The binder covers a patch of β-strands rich in tyrosines, together with a neighbouring loop that displays two prolines and an aspartate between two tryptophans. This surface belongs to a Rhodobacterales protein annotated as dihydrodipicolinate reductase, and the binder is an antibody Fv. All structures here are computed, and each mutation's effect is inferred from a predicted interface rather than measured.

Target sequence: MRQFVLFFMLCWPLAVQADEAAWTPLSGAQISAALTGRVVQYGSAWQDFRASGKTLYNAGRDSWGYWRVEGDQYCSQWPPSDLWACYDMTGNGDRLRFIGAAGDISEAVYRPAAD

Starting design: VH: EVQLVESGGGLVQPGGSLRLSCAASGFTFSDAYMNWVRQAPGKGLEWVGEIQSKLADYTTHYAESVKGRFTISRDDSKNSLYLQMNSLKTEDTAVYYCARLAARSSRRKRGVTNEAPWGQGTTVTVSS VL: DIVMTQTPLSLSVTPGQPASISCKSSQSLVGYFGKNLLNWVLQKPGQSPQRLIYEASNRDSGVPDRFSGSGSGTDFTLKISRVEAEDVGVYYCMQDFEPRTFGQGTKLEIK

Folding the sequences together gives this model.
């Protein structure tokens, strides 16, 4: 138990060393595990990913949408827009990136669980 | 290749009813959110309402000016959008457009046109 | 409802000169992924409306690059760097929250 704790603490510096070079692609299964039931923060905005396939985005105003995993991509549809937009995702520890088809990047970090 | 064609406009008396149709082609109509927008003579554009896809339980929304009088419906098997207008007022006189207003995609990278199509409009005149 | 206010309501421009149209919303138009849910629509004389710009700054296919959209939150601008004769018509901003609302329109004319 003490060795596991010490090893865990030593692994933390190794994760930091890989931080800039090792944003890793997420598979569909990893996207699903990373988002389902979680809330992520984009600066002052946040997004809640529900297991039902609904999602709530807030940047001062609520926007309800739908999300799903297609292959190795996160996809979402935002009424009144009826198109599914799909994003590659990369992860680095507790940080996530959503990469749009135009190369636009949205970076998020997990929000602590709140009621 | 993408087309929206409105029909069913005409002259009607105040208090009357009229049903507009919109025939769609060149896209997957059953996935689309469809809208009605109107333009009174010499005036600007006014959104009338929308109907969402089957995935969204065909949810409808209406402008306050038409709530309770207008009903939007669709028939996905016929690629058709409808506007039932009841208790018509002279203020409802307008050209009525059907449109897919908020379509968005990354089409500019893939060369696929993803425009928000509008129909040519159909004229409704509410007058004695 | 989100009120959309356009200025000016009328604009008369010499060909080759720039034009600028302002659109202000009564509430923030920031939506999903920080996107500004603001569109620009042009209605040319005798024609149906057509969208020019979506999400504040993205040109639709076939829209000339002399058209540019900018702004965020509540303040948005459409610019035409060099006005041409085919640019005449009425320009509307429209927000994509529920219910959708349009600005009053800006009529662009050639001097």
């Amino acid at each position: 138990m003490r060795q596991f704790v010490l090893f865990f603490m030593l692994c933390w510096p190794l994760a930091v060393q890989a931080d800039e070079a090792a944003w890793t692609p997420l598979s569909g299964a990893q996207i699903s595990a990373a988002l389902t039931g979680r809330v992520v923060q984009y600066g002052s905005a946040w997004q809640d990913f529900r297991a039902s396939g609904k999602t709530l985005y807030n940047a001062g105003r609520d926007s309800w949408g739908y999300w799903r995993v297609e292959g190795d991509q996160y996809c979402s549809q935002w009424p009144p827009s009826d198109l599914w937009a799909c994003y590659d995702m990369t992860g680095n520890g507790d940080r996530l990136r959503f990469i749009g088809a135009a190369g636009d990047i949205s970076e998020a970090v997990y929000r602590p669980a709140a009621d | 290749e993408v087309q929206l064609v409105e029909s069913g406009g005409g002259l009607v008396q105040p208090g009357g009813s009229l049903r507009l149709s919109c025939a769609a082609s060149g896209f997957t109509f059953s996935d689309a959110y469809m809208n009605w927008v109107r333009q009174a003579p010499g005036k600007g554009l006014e959104w009338v309402g929308e109907i969402q896809s089957k995935l969204a339980d065909y949810t409808t929304h209406y402008a306050e000016s038409v709530k309770g009088r207008f009903t939007i419906s669709r028939d996905d098997s016929k690629n058709s959008l409808y506007l039932q207008m009841n208790s018509l007022k002279t203020e409802d006189t307008a050209v009525y457009y059907c449109a897919r207003l908020a379509a968005r995609s990354s089409r500019r990278k893939r060369g696929v046109t993803n425009e928000a199509p509008w129909g040519q409009g159909t004229t409704v005149t509410v007058s004695s | 409802d989100i009120v959309m206010t356009q200025t000016p309501l009328s604009l008369s421009v010499t060909p080759g000169q720039p034009a600028s149209i302002s659109c202000k919303s009564s509430q923030s138009l920031v939506g999903y992924f920080g996107k500004n849910l603001l569109n620009w629509v042009l209605q040319k004389p005798g024609q149906s409306p057509q969208r020019l710009i979506y999400e504040a700054s993205n040109r639709d296919s076939g829209v000339p690059d002399r058209f540019s959209g900018s702004g965020s939150g509540t303040d948005f601008t459409l610019k035409i760097s060099r006005v041409e004769a085919e640019d005449v018509g009425v320009y509307y901003c429209m927000q994509d929250f529920e219910p959708r609302t349009f600005g009053q329109g800006t009529k662009l004319e050639i001097k």

Binder residues carry H: for the heavy chain or L: for the light chain, and target residues have no prefix. Numbering is sequential along each chain. Each variant is compared with the working design, the best so far.

At the start, H:Y33 lies against P79, P80 and D82, H:R100 forms a salt bridge with D82, and L:R100 hydrogen-bonds to the backbone of P80.

## Variant 1

L:G34, in CDR-L1, makes no lasting contact with the target. What does adding a methyl group through L:G34A do?

Result: Predicted affinity increases greatly, and the mutation enters the working design. The alanine only grazes Y57, but hydrogen bonds appear elsewhere: H:Y33 to Q77, and backbone bonds linking H:A103 with S81 and L:S28 with R61. Alanine is less flexible than glycine, so it may steady the loop in a useful shape.

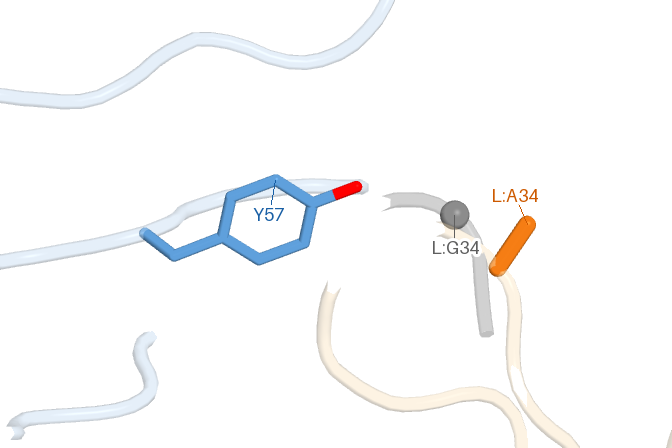
L:G34A beside Y57, with the old residue in gray, the new one in orange and target residues in blue. Throughout, dashed lines are the polar contacts of just the one model drawn; some don't hold up in repeat predictions, and the text doesn't count them.

## Variant 2

In the same loop, L:Y32 rests against Y57 and W78. How does L:Y32P fare?

Result: The mutation is expected to reduce affinity and is set aside. Proline keeps both neighbours and adds S63, while S81 loses its bond with H:A103 and meets H:A102. The smaller ring may cover the aromatic pair less well.

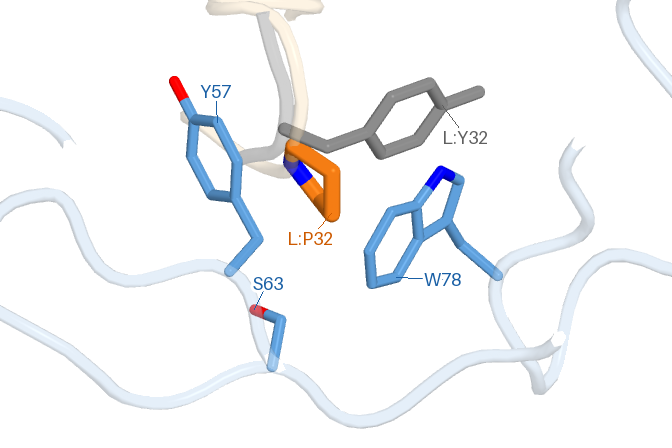
L:Y32P with Y57, S63 and W78.

## Variant 3

H:R107, in CDR-H3, leans on the target's A101. What follows from H:R107N?

Result: Predicted affinity is about the same, so arginine stays. Asparagine finds no stable partner, and S81 again trades H:A103 for H:A102. The contact with A101 appears dispensable.

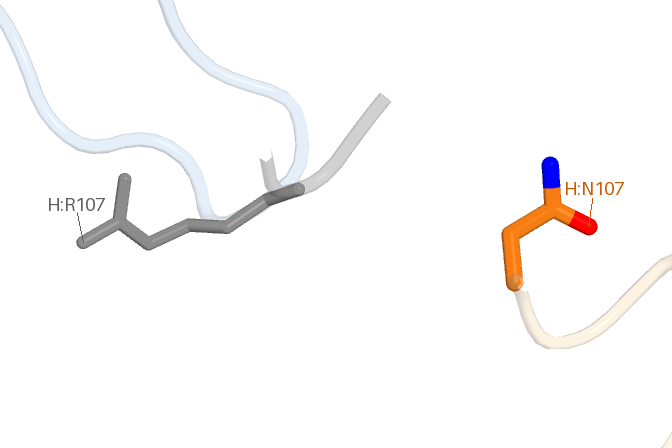
H:R107N, with the old binder overlaid on the new pose and no target residue near enough to draw.

## Variant 4

H:A32, in CDR-H1, brushes D82. L:F33, in CDR-L1, sits against Y42 and Y87 and shares a backbone hydrogen bond with Y57. What happens with H:A32Y + L:F33I?

Result: Predicted affinity decreases sharply, and neither mutation is kept. The binder cannot be placed with confidence, so there are no new contacts to interpret. This variant alone cannot show which mutation is responsible.

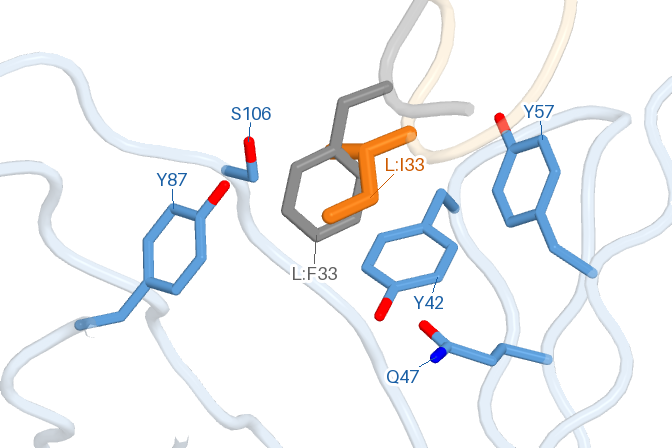
The L:F33I mutation of this pair, with Y42, Q47, Y57, Y87 and S106.

## Variant 5

H:Q52, in CDR-H2, just reaches P79, and L:Y32 still contacts Y57 and W78. What is the effect of H:Q52Y + L:Y32P?

Result: The pair is expected to enhance affinity, and both mutations are carried forward. H:Y52 lies across P79 and P80, while L:P32 meets Y57, S63 and W78. Since L:Y32P alone is unfavorable, the gain points to the new tyrosine. Aromatic faces stack well on proline rings, which probably explains it.

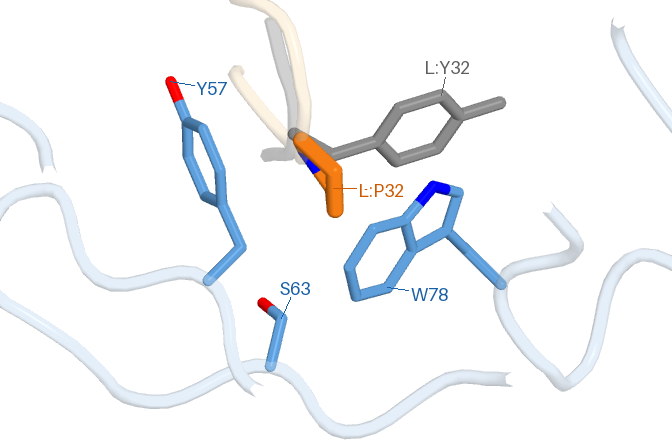
The L:Y32P mutation of this pair, with Y57, S63 and W78.

## Variant 6

H:A103, in CDR-H3, now makes only glancing contact with L83. What does the hydroxyl of H:A103S do?

Result: Little change in affinity is expected, and alanine remains. Serine hydrogen-bonds to S81 through both side chain and backbone, but H:L55 loses contact with Y66. The new bonding may merely replace bonds to water, or be offset by that loss.

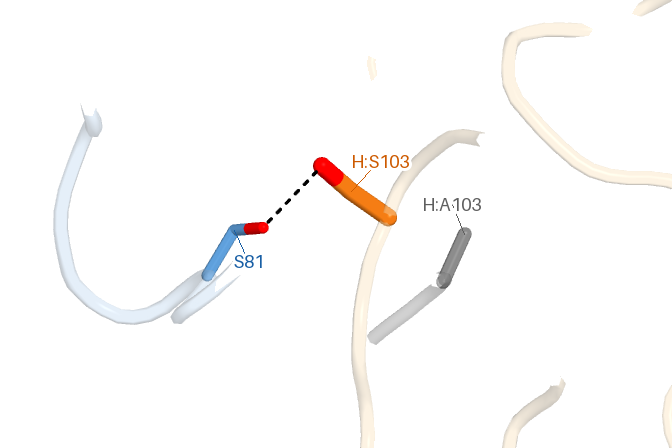
H:A103S near S81, with the old binder overlaid on the new pose.

## Variant 7

L:A34 lightly touches Y57. How does a long, charged side chain, introduced by L:A34K, compare?

Result: Predicted affinity holds level, and the working design keeps alanine. Lysine also only skims Y57. This fits the idea that the position benefits from a backbone stiffer than glycine's, with the side chain mattering little.

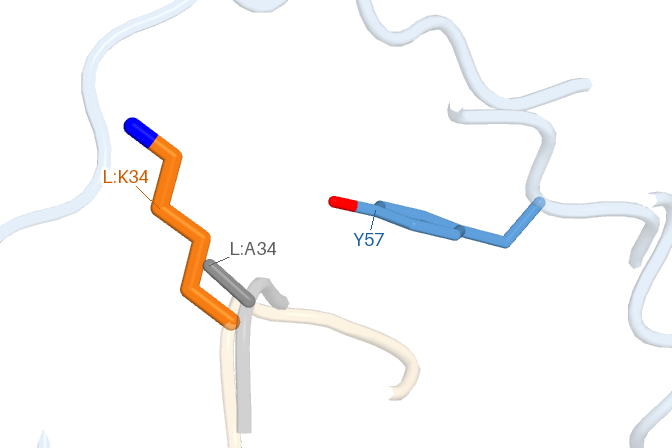
L:A34K beside Y57.

## Variant 8

H:Y52 covers P79 and P80. What happens when H:Y52L makes it aliphatic?

Result: A large decrease in predicted affinity follows, so tyrosine is retained. Leucine has only a marginal contact with P79, as glutamine does. Hydrophobicity alone seems insufficient, and the prolines probably need a broad, flat ring.

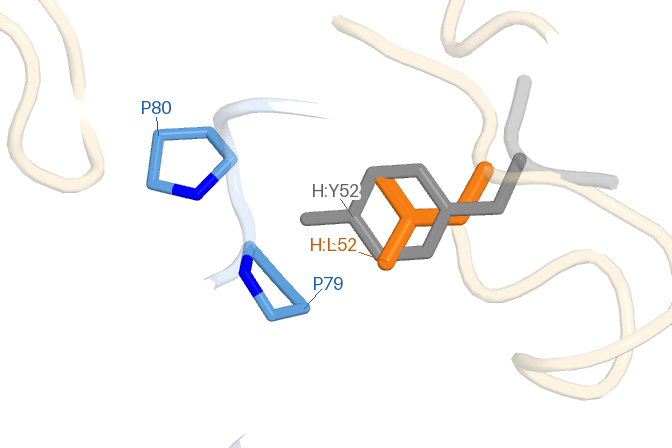
H:Y52L with P79 and P80.

## Variant 9

L:F33 now nestles among Y42, Y57, Y87 and F98. What does L:F33I do by itself?

Result: It is expected to reduce affinity greatly and is dropped. Isoleucine contacts Y57 and W78 but loses Y42, Y87 and F98. The short, β-branched side chain probably cannot reach into this aromatic cluster. That could also account for variant 4, although H:A32Y is not tested alone.

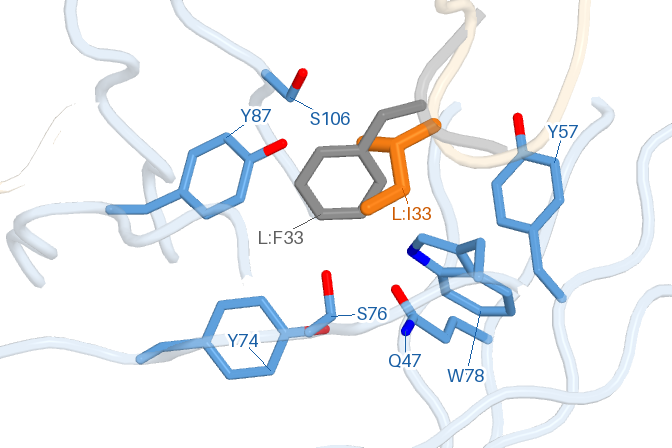
L:F33I among target residues including Y57, W78 and Y87.

## Variant 10

Starting again from L:F33 among Y42, Y57, Y87 and F98, how does L:F33L fare?

Result: Predicted affinity decreases, though less than with isoleucine, and phenylalanine stays. Leucine holds Y42 and Y87 but gives up Y57 and F98. Branching farther from the backbone may let it fill part of the space the ring occupies.

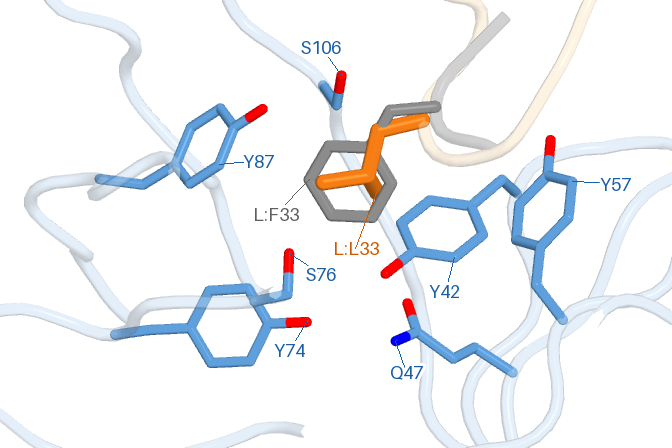
L:F33L among target residues including Y42, Y57 and Y87.

## Variant 11

H:E50, in CDR-H2, is in faint contact with P80. What comes of shortening it with H:E50D?

Result: Predicted affinity increases, and aspartate joins the working design. It touches P80 just as faintly, so the contacts do not explain the gain. The shorter acid might simply be easier to accommodate beside the target loop.

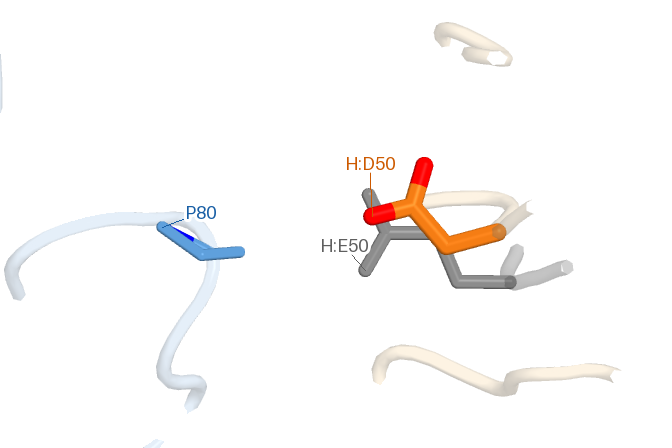
H:E50D near P80.

## Variant 12

L:E98, in CDR-L3, rests against P80. What does removing its charge through L:E98S do?

Result: Affinity is expected to stay much the same, and glutamate is kept. Serine also contacts P80, suggesting that neither length nor charge is essential here.

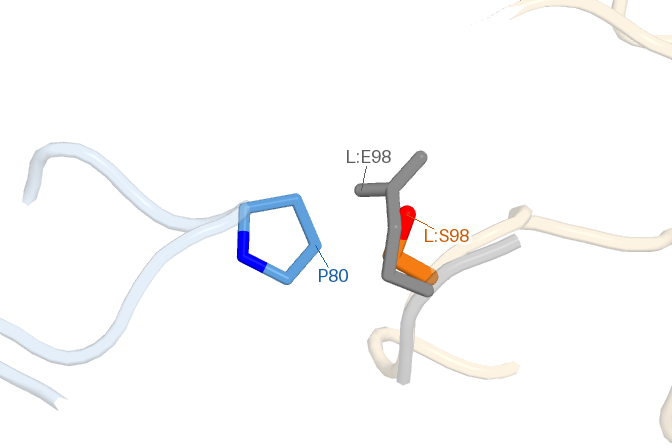
L:E98S beside P80.

## Variant 13

H:L55, in CDR-H2, lies against Y66 and W84. How does the smaller, more polar side chain of H:L55T compare?

Result: There is no clear shift in predicted affinity, so leucine remains. Threonine makes no persistent target contact, which suggests that leucine's hydrophobic contacts contribute little overall.

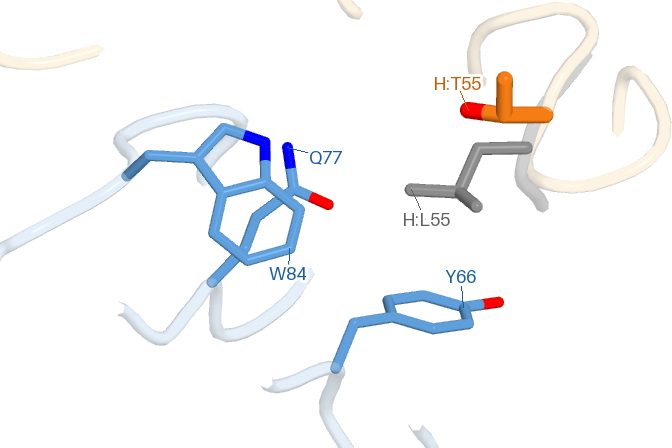
H:L55T with Y66, Q77 and W84.

## Variant 14

H:S106, in CDR-H3, has no regular partner on the target. What is the effect of H:S106A?

Result: Predicted affinity is essentially unchanged, and the mutation is not adopted. Alanine only brushes the target's A101, probably too lightly to matter.

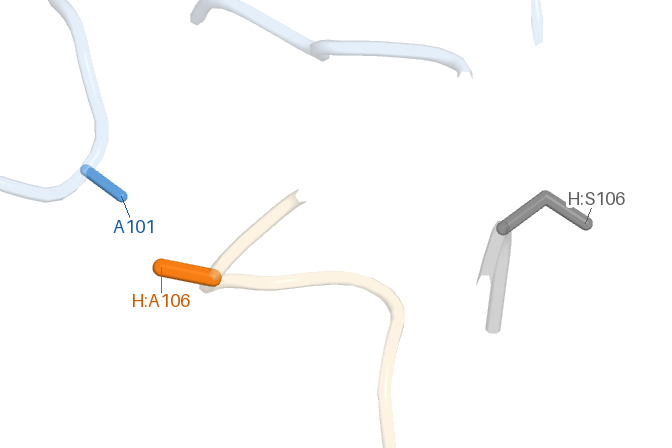
H:S106A near A101, with the old binder overlaid on the new pose.

## What the predictions favor

The best design is variant 11, which carries H:E50D + H:Q52Y + L:Y32P + L:G34A. Its interface is confidently modelled, and its predicted affinity is far above that of the start.

Final design: VH: EVQLVESGGGLVQPGGSLRLSCAASGFTFSDAYMNWVRQAPGKGLEWVGDIYSKLADYTTHYAESVKGRFTISRDDSKNSLYLQMNSLKTEDTAVYYCARLAARSSRRKRGVTNEAPWGQGTTVTVSS VL: DIVMTQTPLSLSVTPGQPASISCKSSQSLVGPFAKNLLNWVLQKPGQSPQRLIYEASNRDSGVPDRFSGSGSGTDFTLKISRVEAEDVGVYYCMQDFEPRTFGQGTKLEIK

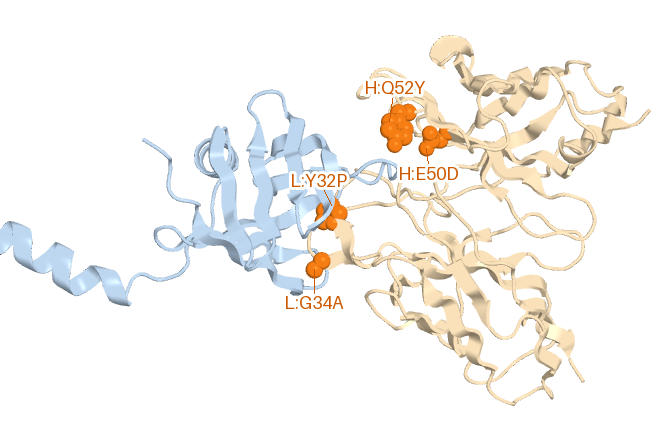
The final complex, with the target in pale blue, the binder in pale orange and side chains that differ from the start as orange spheres.

The predictions favor two aromatic anchors: phenylalanine at L:33, among Y42, Y57, Y87 and F98, and tyrosine at H:52, across P79 and P80. They also prefer alanine or lysine to glycine at L:34, and aspartate to glutamate at H:50. Proline at L:32 is retained with no evidence that it helps.

Around these positions, H:Y33 spans the target loop and hydrogen-bonds to Q77, and L:R100 bonds to the P80 backbone. H:R100 and L:K35 form salt bridges with D82 and D104, respectively, while L:Q27 and L:S28 bond to R61. None of these binder residues is varied, so their value is inferred from structure alone.

The mutations tried at H:55, H:103, H:106, H:107 and L:98 make little predicted difference. What the predictions disfavor most is glycine at L:34, or an aliphatic side chain in place of either aromatic anchor.